# Side-chain replacements in a nanobody against an MmcQ/YjbR family protein

The target was an MmcQ/YjbR family DNA-binding protein from Rhizobiaceae.

Target sequence: MTHDEFAALALSLPGAVESAHFGTRDFRAPRIFATLPAPNRAALNFLPDQQALMGEVYGALFAAIPNKWGTRGWTHLHLKDCPHDVAESALTMAWKNVQPR

Starting nanobody, numbered sequentially along its chain: EVQLVESGGGLVQPGGSLRLSCAASGRLDDIFFMAWFRQAPGQEREFVAGIDLDLDIKLYADSVRGRFTNSRDNSKNTLYLQMNSLRAEDTAVYYCAAIRLVPSSGGLSKRLSYYWGQGTLVTVSS

Predicted structure:
């Protein structure tokens, strides 16, 4: 999956807008729920239970970011060979976590 | 404390359909995900399909995407798997699972903890 394909999925979610943070593309609704830090890698604003589940179910595609952001749930997604529905589900999970309640 | 009872397995021809059911009972308050796994003889148990119970987000393994549909009935705590366009490689024992997050050994991180049903056999044969 390319960055533009990932971005199209992210921007399809209600209220999602693209921005940049220190030269990195990010997606907000209104808080950041996803970023594109590297050509083959996205980062997602997951909860810890979502991180554990997606790592178990799609283990080759998802890994906790190796820092305190990863301890809070932020998770890398490997974009190579990532099915569109997997990315869409992951983006929906991350998007929901940043919605006002 | 959680009990899962699968049903709906059987013998079906290639291209046919089956619908599996999983009735859940007991203490379900900390369960966040329910899923179907399957195991063929000599193979590891593999994920098939699942539903996040808070967000109603459905997940599918690559091998069943487009053929299987996961759903649930909230009023009865029942998970369903509609299996269409069945193939010989879908032959397996299908297990329902209820998943919660628990502290890992040492308490510094969390891990998945599973409740399993007894399984229901699906045989796809001509």

All structures and binding outcomes were computed, and none was measured.

## CDR1 and CDR2 contacts

Trial 1 made the replacement F33I in CDR1, where the phenylalanine rested against target L53. For this variant, predicted binding deteriorated sharply. No reliable pose emerged, which suggested that a smaller, branched side chain could not stand in for the ring.

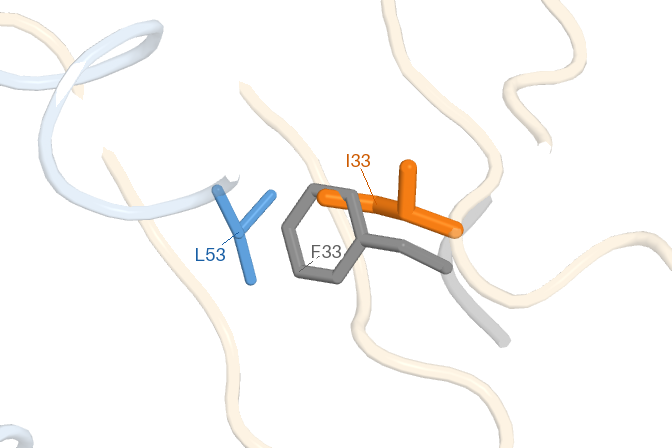
F33I beside target L53, with the old side chain in gray, the new one in orange and the target in blue. Each close-up shows one of several predicted models, with close polar atoms joined by dashes; the description keeps to bonds found in a majority of the models.

Trial 2 introduced I57W in CDR2, where isoleucine lay against the target's helical residues S89, T92 and M93. The binder showed a large loss in predicted affinity relative to the incumbent, still the starting design. It could not be placed with confidence, possibly because the indole was too bulky for the site.

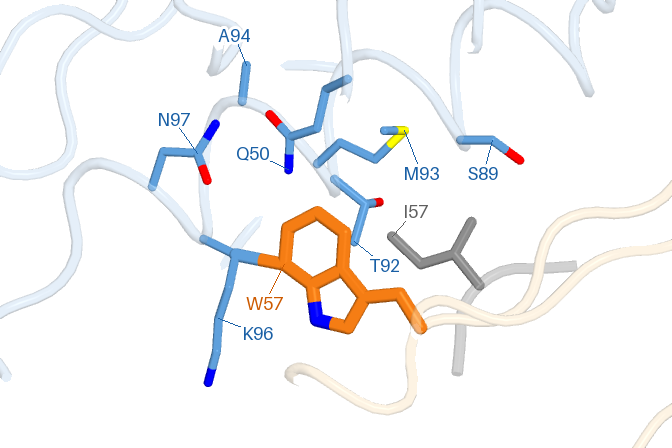
I57W among target residues including S89, T92, M93 and K96.

Trial 3 tested F32I at a CDR1 ring that touched target D49 and L53. The expected effect on affinity was detrimental. Isoleucine only grazed D49 and no longer reached L53, a loss that a new contact between binder F33 and target V57 apparently did not offset.

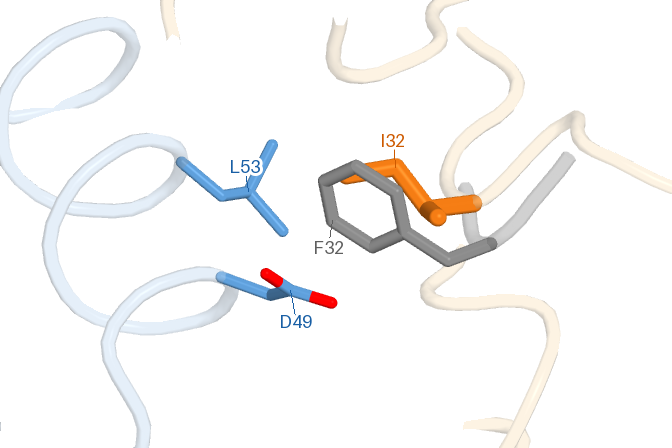
F32I with target D49 and L53.

Trial 4 made L59F in CDR2, where leucine met target M54, Y58 and M93. Predicted binding deteriorated, and the starting design remained the incumbent. The ring kept those partners and added target S89, which also gained a backbone hydrogen bond with binder K58, so the contacts did not explain the decline.

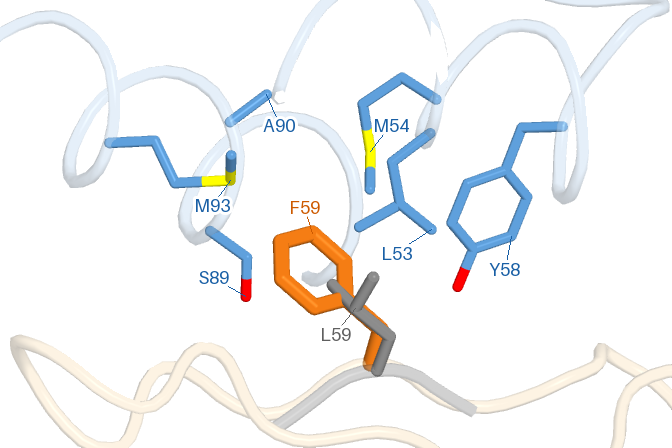
L59F among target residues including M54, Y58, S89 and M93.

## The CDR3 loop

Trial 5 introduced L101F at a leucine whose only partner was target D49. The binder showed a large gain in predicted affinity and became the incumbent. F101 covered target P48 and A52 as well as D49, and binder R111 gained a hydrogen bond to target Q51. The broad ring probably buried more of this helix's nonpolar surface than leucine could.

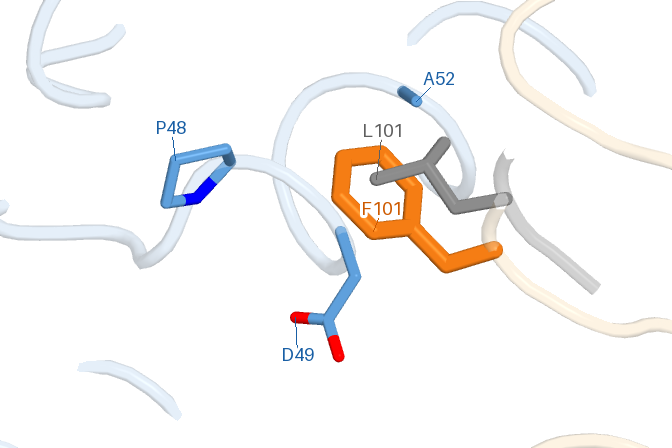
L101F with target P48, D49 and A52.

Trial 6 tested Y114D at a tyrosine that was hydrogen-bonded to target E56. The computed effect on affinity was strongly detrimental, and no dependable pose was found. Aspartate is short and normally cannot donate that bond, and its negative charge may have repelled the glutamate.

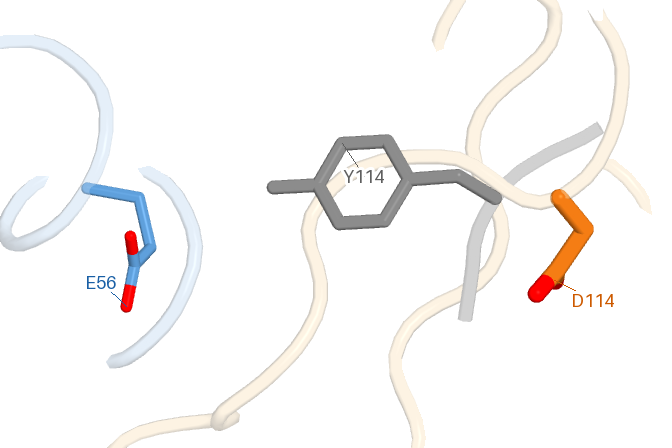
Y114D with target E56.

Trial 7 made L108I at a leucine that touched target Q51 in the incumbent. Predicted binding persisted essentially unchanged, and the replacement was not kept. Isoleucine made no consistent target contact, implying that the leucine's contact contributed little.

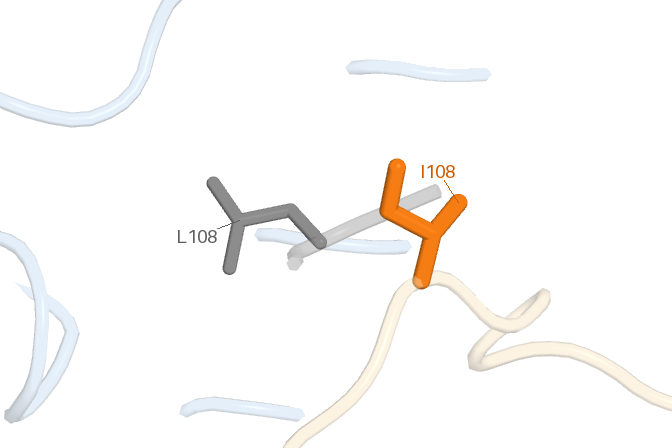
L108I, with the earlier binder superposed on the new pose and no target residue near enough to draw.

Trial 8 introduced L108P at the same leucine beside target Q51. The binder showed approximate parity in predicted affinity with the incumbent, which was retained. Proline also lacked a lasting contact, and the loop seemed to tolerate its more restricted backbone.

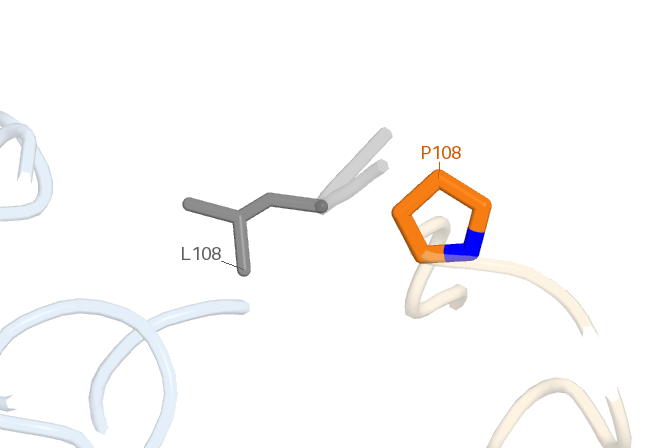
L108P, with the earlier binder overlaid on the new pose and no target residue within drawing range.

## The CDR1 and CDR2 surface

Trial 9 tested F33Y, adding a hydroxyl to the ring that lay on target L53. The expected effect on affinity was severely detrimental. The variant had no trustworthy pose; one possible cause was the cost of burying a polar group in a closely fitted, nonpolar site.

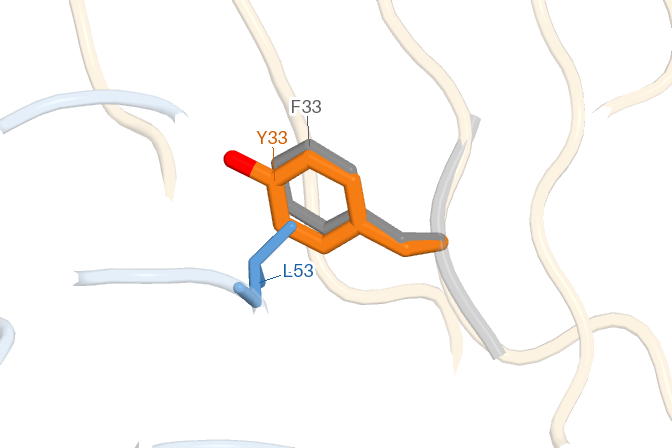
F33Y beside target L53, with the variant superposed on the earlier design's pose.

Trial 10 made F32L at the ring spanning target D49 and L53. Predicted binding deteriorated greatly. Leucine only brushed D49, binder F101 lost target P48 and A52, and binder R111 lost its bond to target Q51. As with isoleucine, hydrophobicity alone seemed insufficient, and the ring may also have helped to seat CDR3.

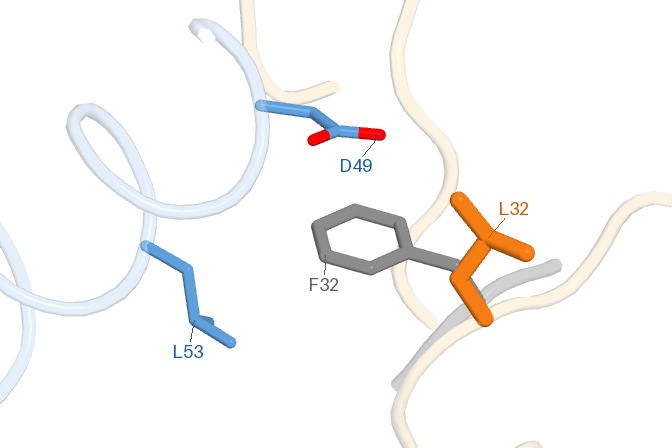
F32L with target D49 and L53.

Trial 11 introduced I57Q at the isoleucine facing target S89, T92 and M93. The binder showed a large loss in modelled affinity relative to the incumbent and adopted no convincing pose. A flexible, polar amide was probably a poor substitute for compact nonpolar packing against this helix.

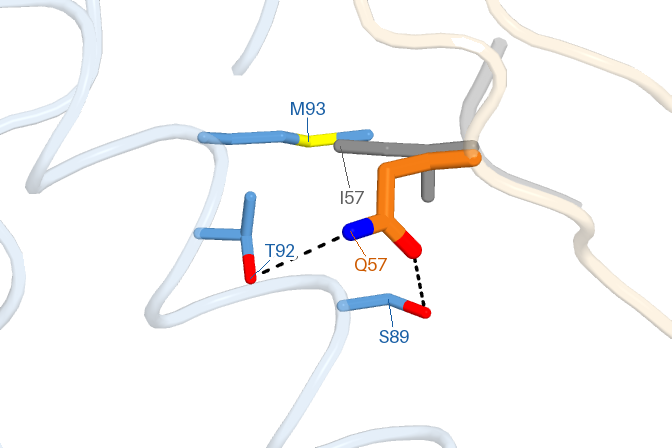
I57Q with target S89, T92 and M93.

Trial 12 tested D52F at a CDR2 aspartate with no stable target contact. The predicted effect on affinity was beneficial, and this variant, which also carried L101F, became the incumbent. F52 nestled against target Q50, L53, M54 and M93. Binder L55 and K58 gained backbone hydrogen bonds to target K96 and S89, respectively, and binder L112 reached target L53. The ring probably filled a largely hydrophobic space that a short, charged side chain could not use.

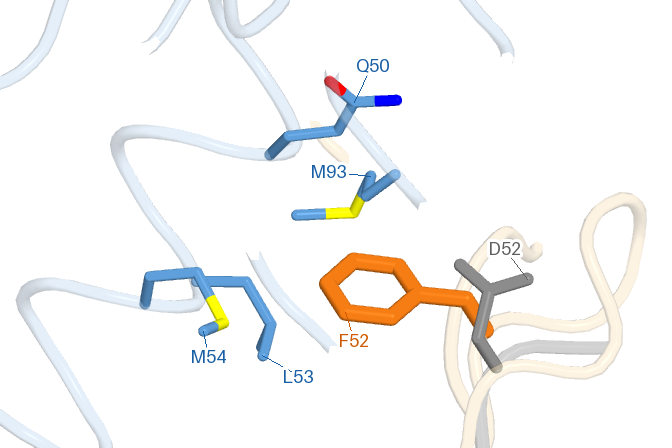
D52F with target Q50, L53, M54 and M93.

## Loop contacts along the target helices

Trial 13 made L112T in CDR3, where leucine lay across target A52, L53 and E56. Predicted binding deteriorated steeply. Threonine held no persistent contact, and binder F52, L55 and F101 lost their contact with target Q50, hydrogen bond to K96 and contact with P48, respectively. The shorter, more polar side chain probably failed to reach the helix, loosening the wider interface.

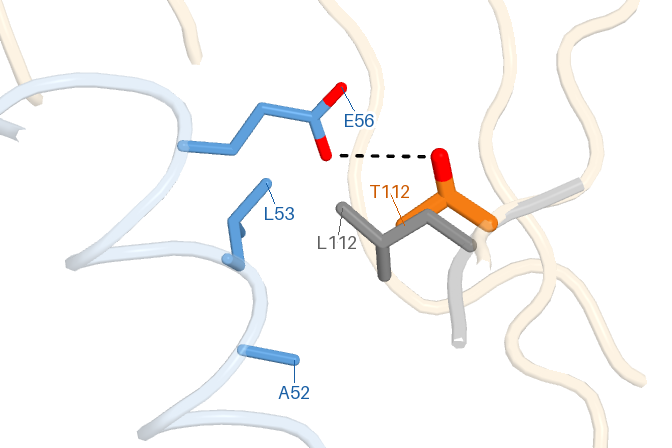
L112T with target A52, L53 and E56.

Trial 14 introduced F101W at the ring covering target P48, D49 and A52. The binder roughly matched the incumbent in predicted affinity, and phenylalanine was retained. Tryptophan touched the same residues, suggesting that the site had room for a larger ring but offered it nothing more.

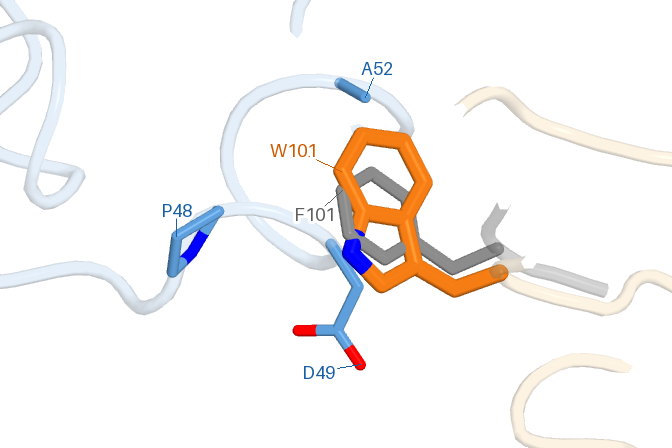
F101W with target P48, D49 and A52.

Trial 15 tested F33W at the phenylalanine against target L53. The computed effect on affinity was strongly detrimental. Tryptophan kept L53 and added target V57, while binder K110 formed a salt bridge with target D49. However, binder F32, F52 and F101 parted from target D49, Q50 and P48, respectively. The larger ring may have shifted the binder enough to unseat these other aromatics.

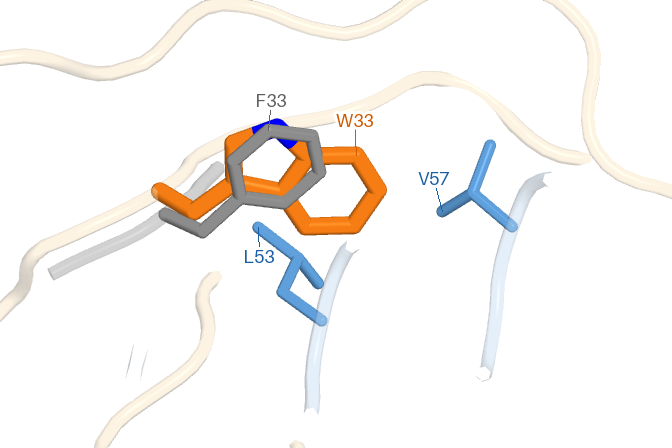
F33W with target L53 and V57.

Trial 16 made I57V, shortening the side chain that met target S89, T92 and M93. Predicted binding stayed about the same, and the incumbent was kept. Valine gave up T92 but held S89 and M93, so a compact, branched hydrophobic residue appeared sufficient.

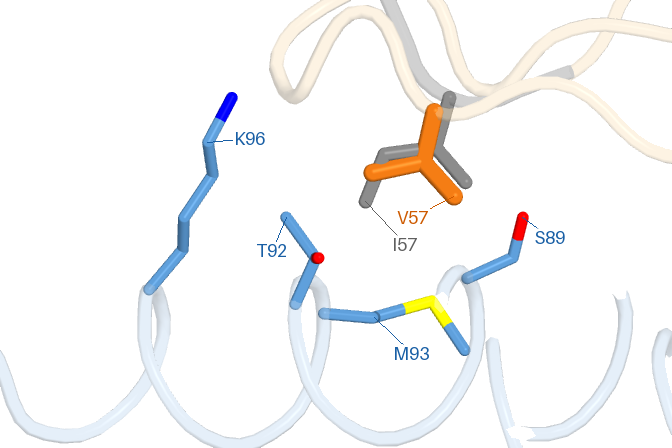
I57V with target S89, T92, M93 and K96.

## The interface as a whole

The best design carried D52F+L101F. Its predicted binding was far better than that of the starting nanobody, and its interface was modelled with confidence.

Final sequence: EVQLVESGGGLVQPGGSLRLSCAASGRLDDIFFMAWFRQAPGQEREFVAGIFLDLDIKLYADSVRGRFTNSRDNSKNTLYLQMNSLRAEDTAVYYCAAIRFVPSSGGLSKRLSYYWGQGTLVTVSS

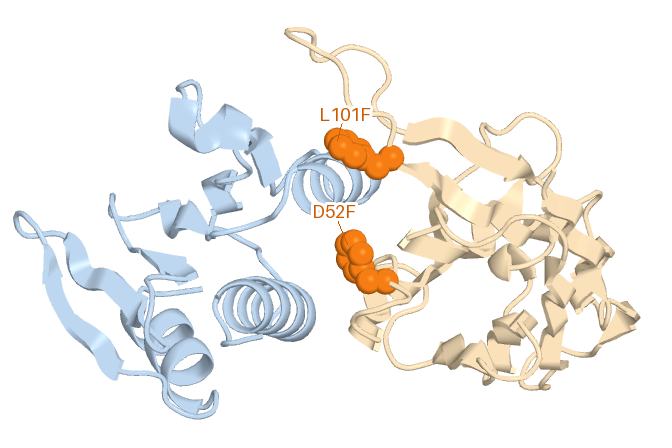
The whole final complex, with the target in pale blue, the binder in pale orange and the side chains of D52F+L101F as orange spheres.

The predictions favored aromatic and aliphatic packing against the target's helices, much of it around target L53. Phenylalanine suited binder position 52, where it bridged target L53, M54 and M93, while phenylalanine or tryptophan suited position 101 over target P48, D49 and A52. Binder positions 32 and 33 preferred phenylalanine to every alternative tried. Position 57 called for isoleucine or valine, positions 59 and 112 did better with leucine, and position 114 favored a tyrosine able to hydrogen-bond to target E56. Position 108 was permissive.

The changes to avoid, by these predictions, were aliphatic substitutes for the CDR1 rings, extra bulk at binder positions 33, 57 or 59, more polar side chains at 33, 57 or 112, and a negative charge facing target E56. Added contacts did not by themselves improve predicted binding. The gains came from rings that covered more target surface while the existing interface stayed largely in place.